Researcher: The target is a rhodanese-like domain-containing protein from Elusimicrobia bacterium UBA7019.

Target sequence: MVKEISAQDFVKLDKTKITIIDMREETEYSDSHFEGSINIPVSKFWAGIDSIPKGKAVYVFCNSGYFSEEMVILLEERGYDATNVLGGYKEIKNFMI

Starting binder: DEFIRRLEDLKRKARNSKVYSVLSIPINAAERLWLEGNEDFEETARFQIIFIESMIANPGLGLSEEDKNFGREFIEILKEMIEEFRKR

Modelled complex:
């Protein structure tokens, strides 16, 4: 079962209590991104996974939320408390200020 | 569906491998999006290809050549599916 959160509820979360992973490509992230997110592009996932802090809930997204759904499953297998943000960055940007 | 059969064959061949869960999860997602005709299939499959390429390229994962070949087969199937998807 993949844990999911709406983009609307996601943007309300206390950023100091969570880790936010944006898996989009570096150029997309540099163009615009959710404040407080860490960019771990898919191409660098295996090298970057160890940098994800233990002890905080992890929230993950890509552009649409379909690929990041798969990543939540894999992250949970590795002991992370992971949640997919529904609709990905496409939805998150609608709720950014 | 010929692509679905090939993906299911790949899962069966890789069932006892070190890479089974890393492959089976994206395979299941690719099958779902493909059968739905989901407009996000191509983007998702491109990210899956990048993801598996990065796995194969990481020496720290301790993958055998057989493990890597399962990954390469998945990539090959995904590339063919993307080409066919674009014709629709």
């Amino acid at each position: 079962m993949v844990k999911e959160i709406s983009a609307q509820d996601f943007v309300k979360l206390d950023k100091t209590k969570i880790t936010i992973i944006d898996m989009r490509e570096e150029t997309e992230y540099s163009d615009s991104h959710f404040e407080g997110s860490i960019n771990i592009p898919v191409s660098k996932f295996w090298a970057g996974i160890d940098s994800i802090p233990k002890g905080k809930a992890v929230y993950v997204f890509c552009n649409s939320g379909y690929f990041s759904e798969e990543m939540v499953i894999l992250l949970e297998e590795r002991g992370y408390d992971a949640t997919n943000v529904l609709g990905g960055y496409k939805e998150i940007k609608n709720f950014m200020i | 569906d010929e692509f679905i059969r090939r993906l299911e064959d790949l899962k069966r061949k890789a069932r006892n491998s070190k890479v089974y869960s890393v492959l089976s999860i994206p395979i299941n997602a690719a099958e779902r999006l493909w059968l739905e005709g989901n407009e996000d299939f191509e983007e998702t499959a491109r990210f899956q290809i990048i993801f598996i390429e990065s796995m194969i390229a990481n020496p720290g994962l301790g993958l055998s050549e057989e493990d890597k070949n399962f990954g390469r087969e998945f990539i090959e199937i995904l590339k063919e599916m993307i080409e066919e998807f674009r014709k629709r």

Modeller: All structures and binding outcomes here are computed predictions, not measurements.

Researcher: The binder's V22, in helix 2, rests against the target's W46. Does V22F loosen the hold?

Modeller: No, the predicted hold is about the same, so valine stays. Phenylalanine keeps W46 and also reaches the target's L74, but the added hydrophobic contact brings no evident gain.

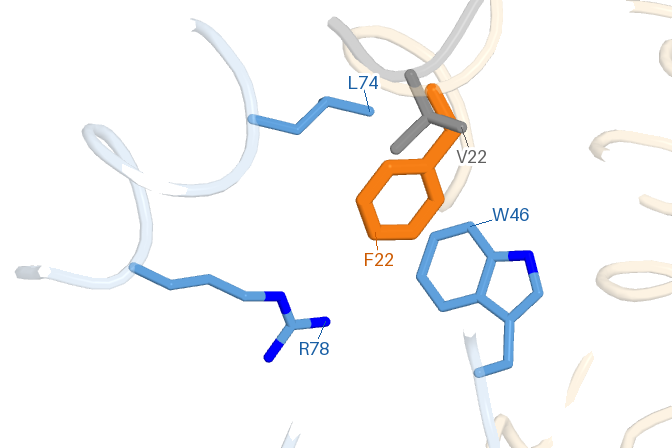
V22F near the target's W46 and L74, with the old side chain gray, the new one orange and target residues blue. Here and below, any dashes link polar atoms that lie close in one sampled model; only those that persist from model to model count as bonds in the text.

Researcher: The binder's loop residue D40 touches the target's Y66 and forms a salt bridge with its K90. Is D40Y bad news?

Modeller: No, predicted binding rises, and this mutant becomes the working design. Tyrosine gives up the salt bridge but lies against the target's S64 and Y66, while the binder's E43 gains a hydrogen bond to S64. A broad ring may cover this patch better than a short, charged side chain.

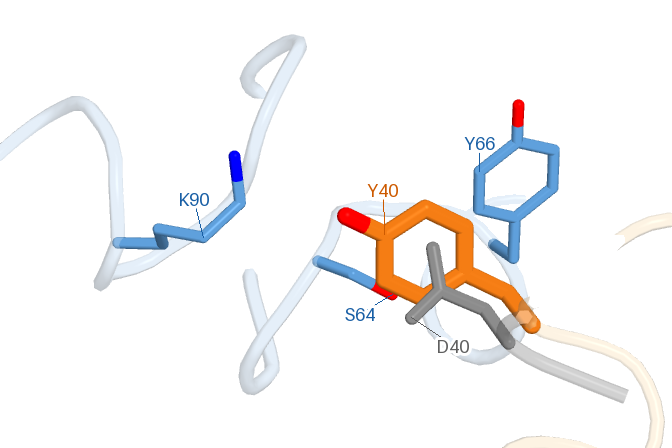
D40Y with the target's S64, Y66 and K90.

Researcher: F47, in binder helix 3, contacts the target's V42, C62 and F67. True or false: F47N favors binding.

Modeller: False; the prediction hardly moves, so the substitution is not kept. Asparagine retains V42 and F67 but loses C62. Elsewhere, the binder's Y40 reaches the target's K90 and its E43 adds contacts, while its Q48 stops nestling against the target's E70. These shifts may offset one another.

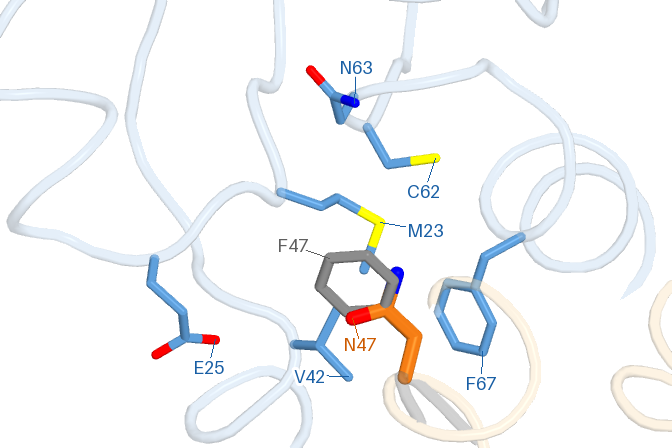
F47N among the target's V42, C62 and F67.

Researcher: I50, also in helix 3, sits against the target's V42 and S43. Does I50Y weaken the hold?

Modeller: Yes, the modelled hold is weaker. Tyrosine touches the same residues, but the binder's S54 trades its hydrogen bond with the target's W46 for bonds to the target backbone. The ring may be too bulky to sit comfortably against this loop.

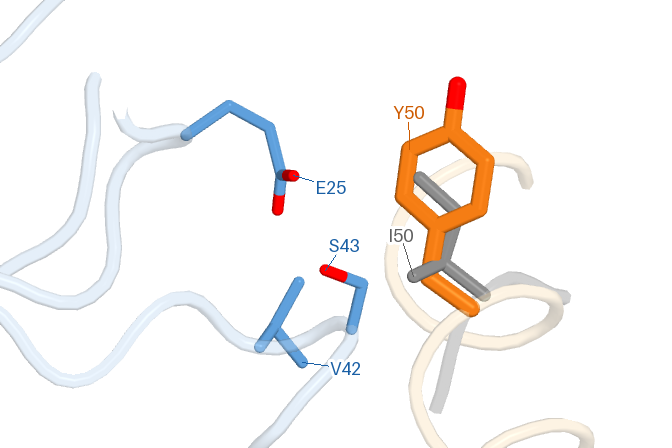
I50Y beside the target's V42 and S43.

Researcher: Is I50F, at that same contact with V42 and S43, bad for binding?

Modeller: Yes, predicted binding suffers badly, and isoleucine stays. The partners are unchanged, so contacts alone don't explain the drop. Both aromatics fare poorly, which suggests a problem of shape or size.

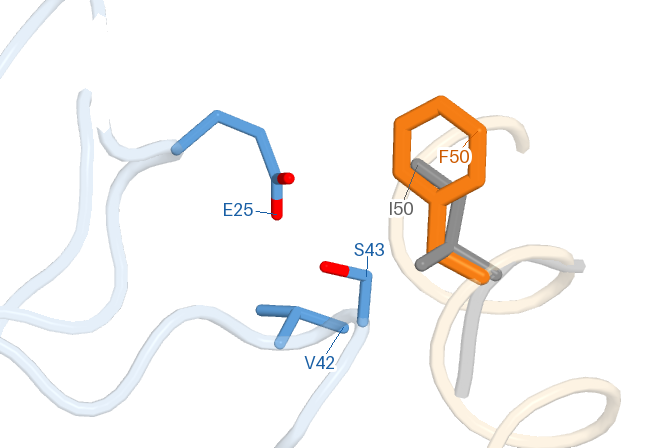
I50F beside the target's V42 and S43.

Researcher: Back to F47, against the target's V42, C62 and F67. True or false: F47V improves on the working design.

Modeller: False; binding is expected to be much the same. Valine loses C62 yet still meets V42 and F67, so a large ring appears unnecessary here.

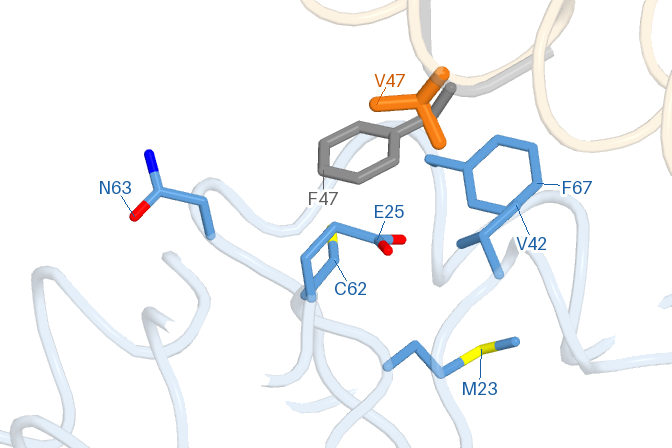
F47V among the target's V42, C62 and F67.

Researcher: Does F47I reduce the hold at that spot?

Modeller: No, the computed hold is essentially unaffected, and F47 remains. Isoleucine likewise keeps only V42 and F67. Its extra carbon relative to valine seems to add nothing.

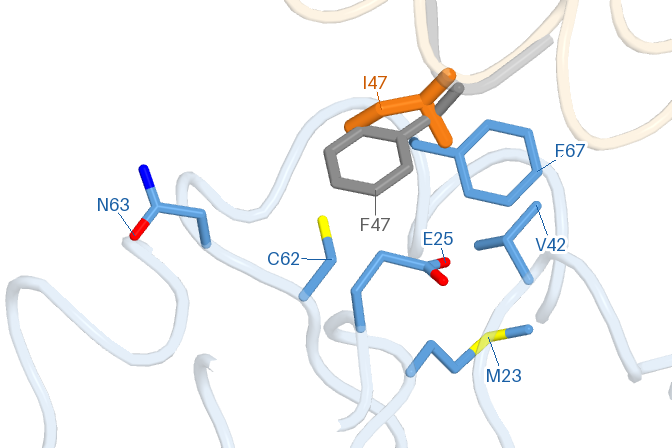
F47I among the target's V42, C62 and F67.

Researcher: The binder's I25, in helix 2, lies across the target's E70, I73 and L74. Is I25R bad news?

Modeller: Yes, predicted binding falls steeply. Arginine keeps I73 and forms a salt bridge with the target's E77, but leaves E70 and L74, and the binder's S21 loses its hydrogen bond to E77. An exposed charge pair probably cannot repay the lost nonpolar packing.

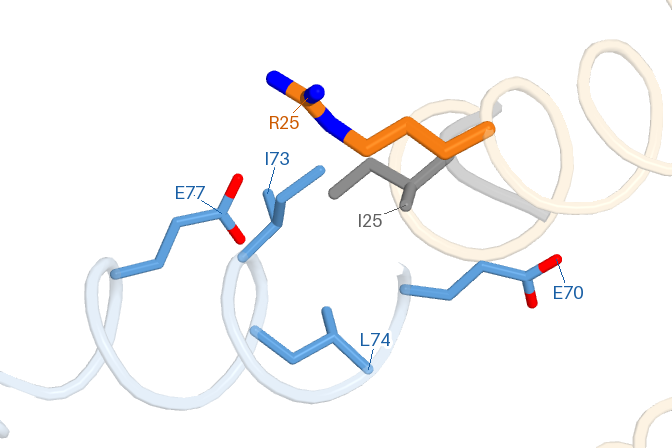
I25R with the target's E70, I73, L74 and E77.

Researcher: Next door, the binder's P26 only grazes the target's E70. True or false: P26H favors binding.

Modeller: True, by the prediction, and it joins D40Y in the working design. Histidine settles against the target's F67 and E70 and hydrogen-bonds to E70, although the binder's S54 loses its bond to the target's W46. The ring plausibly fills unused space while giving the glutamate a partner. Removing a proline may also steady helix 2.

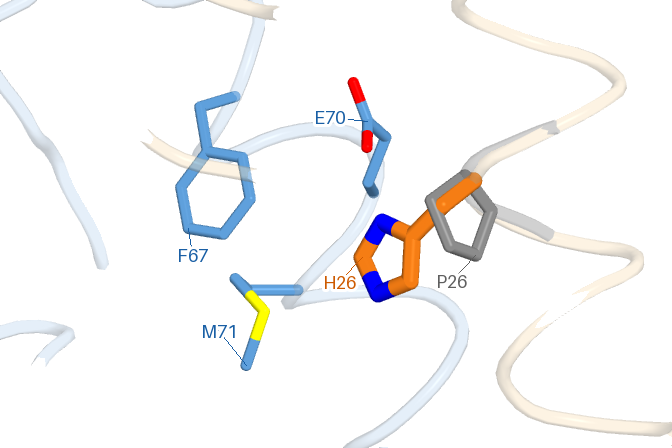
P26H with the target's F67, E70 and M71.

Researcher: Does I50A, shortening the side chain that meets the target's V42 and S43, loosen the hold?

Modeller: Yes, the predicted hold is reduced. Alanine reaches S43 but not V42, and small gains in contact by the binder's F47 and N58 apparently don't compensate. Position 50 seems to need enough bulk to span both residues, though less than a ring.

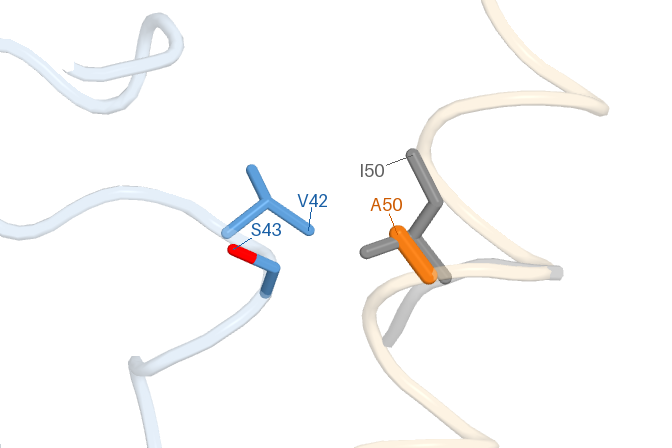
I50A beside the target's V42 and S43.

Researcher: Is I25S bad for binding, given isoleucine's contacts with the target's E70, I73 and L74?

Modeller: Yes, modelled binding suffers. Serine merely brushes E70 and I73, and the binder's H26 and Q48 both lose their hydrogen bonds to E70. The binder's Y40 and T44 gain contacts, to no net benefit. Isoleucine may both cover the hydrophobic patch and support the polar bonds beside it.

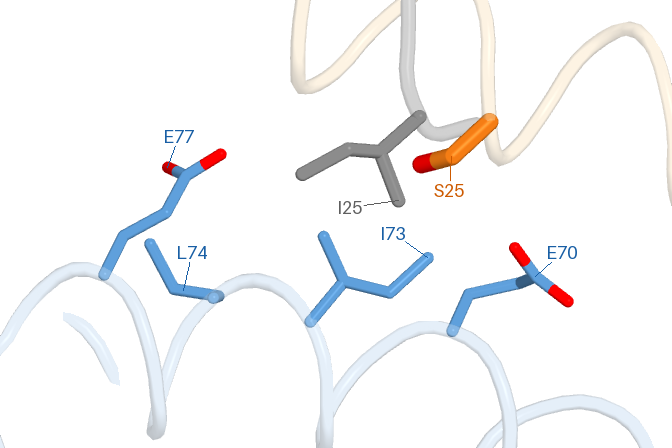
I25S with the target's E70, I73, L74 and E77.

Researcher: In the current working design, F47 touches the target's V42 and F67. True or false: F47T favors binding.

Modeller: False; predicted binding is about level, so it is not adopted. Threonine keeps both partners, suggesting that this position tolerates a small polar group as readily as a hydrophobic one.

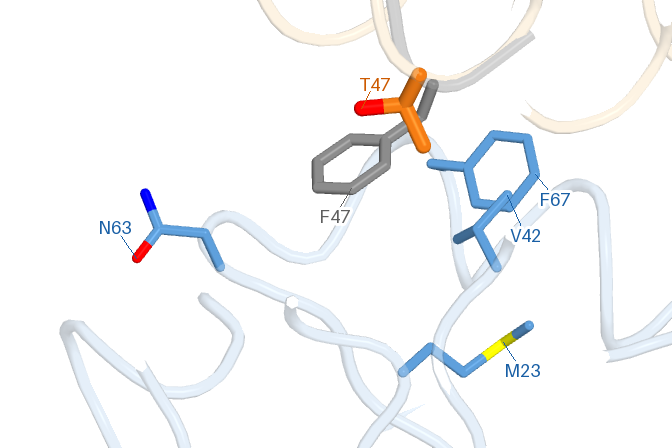
F47T near the target's V42 and F67.

Researcher: With H26 now present, does F47N weaken the hold where phenylalanine meets V42 and F67?

Modeller: No, the predicted hold becomes firmer, and F47N enters the working design. Asparagine keeps both contacts, and the binder's Y40 reaches the target's K90. That also happened when F47N was neutral, so it cannot be the whole explanation. This time the binder's Q48 stays against the target's E70. The benefit may depend on H26, though the contacts don't establish how.

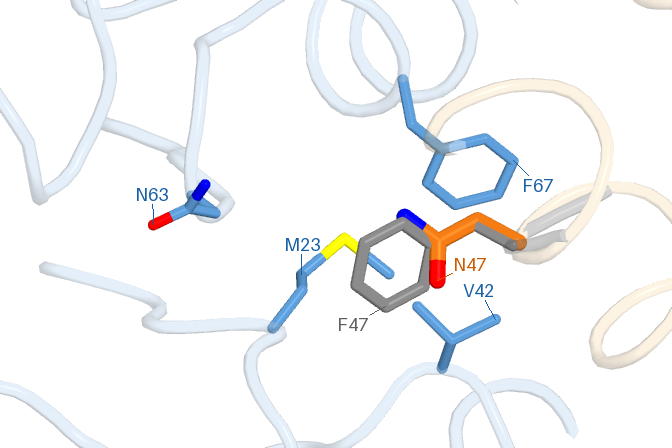
F47N near the target's V42, N63 and F67.

Researcher: A29, in binder helix 2, is tucked against the target's E70. Is A29R bad news?

Modeller: Yes, computed binding drops sharply. Arginine still touches E70 and forms a salt bridge with the target's E69. However, the binder's N38 loses its hydrogen bond to the target's Y66, and Y40 parts from K90. The long side chain probably crowds a close approach and displaces the binder's loop.

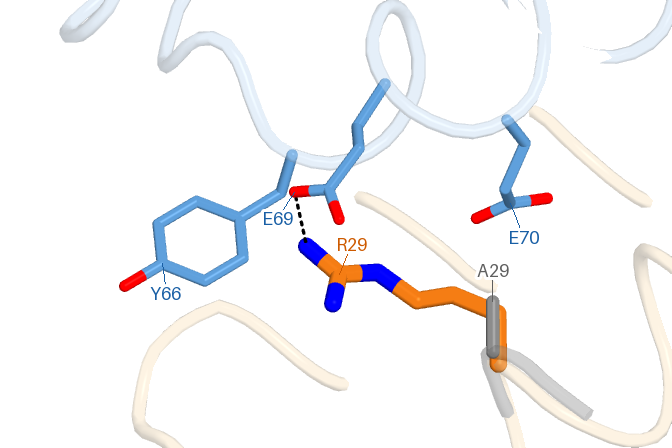
A29R with the target's Y66, E69 and E70.

Researcher: Again I50, against the target's V42 and S43. True or false: I50T favors binding.

Modeller: False; binding is predicted to be roughly unchanged, so isoleucine stays. Threonine maintains both contacts and, like isoleucine, branches at the beta carbon. Since alanine and the aromatics fare worse, a compact, branched shape seems to matter more than hydrophobicity.

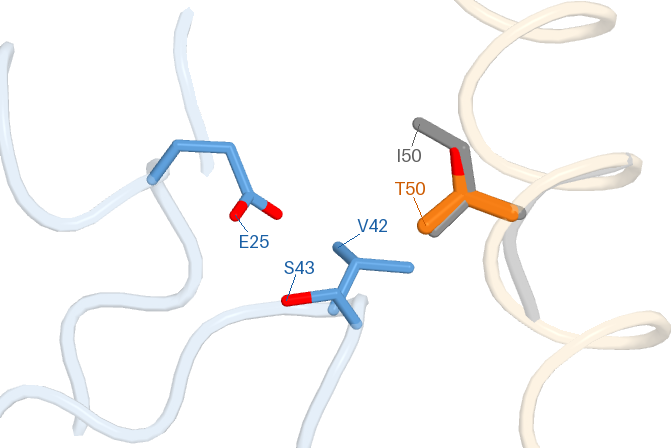
I50T beside the target's V42 and S43.

Researcher: Does I25Y reduce the hold where isoleucine covers the target's E70, I73 and L74?

Modeller: Yes, the expected hold is weaker. Tyrosine keeps I73 and hydrogen-bonds to the target's E77 but leaves E70 and L74, and the binder's Q48 fits less closely against E70. Arginine, serine and tyrosine all give up L74, so covering that patch likely matters more than reaching E77.

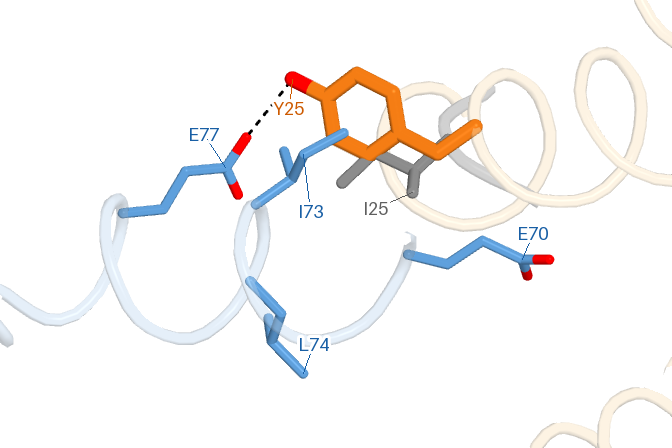
I25Y with the target's E70, I73, L74 and E77.

Researcher: Which design is best overall?

Modeller: The one carrying P26H+D40Y+F47N. It is predicted to bind far better than the starting binder, and its modelled interface is a confident one.

Final sequence: DEFIRRLEDLKRKARNSKVYSVLSIHINAAERLWLEGNEYFEETARNQIIFIESMIANPGLGLSEEDKNFGREFIEILKEMIEEFRKR

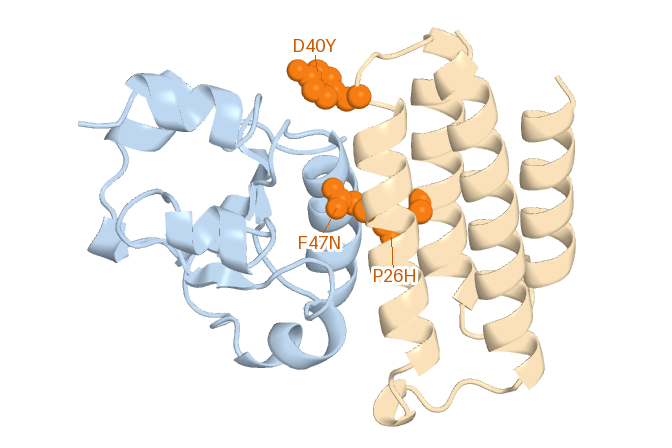
The whole final complex, with the target pale blue, the binder pale orange and side chains that differ from the start as orange spheres.

Researcher: What does this target want from a binder?

Modeller: The predictions favor hydrophobic cover with well-placed polar partners around it. The binder's F51 lies against the target's V42, F45, W46, F67, M71 and L74, while its V22, M55 and L61 surround W46. The binder's S21, R32, N38, E43 and Q48 supply polar bonds. Of these binder positions only 22 is varied, so their importance is inferred from the structure.

The substitutions point to isoleucine at binder position 25, over the target's I73 and L74, and histidine at 26, bonding to its E70. They favor keeping alanine at 29 and placing tyrosine at 40, beside the target's S64 and Y66. Position 47 is tolerant, with asparagine preferred once H26 is present, and position 50 suits a compact, branched residue such as isoleucine or threonine.

The predictions argue against rings or alanine at 50, serine or tyrosine at 25, and arginine at 25 or 29. On this surface, a new salt bridge to a target glutamate does not appear to make up for disturbing the fit around it.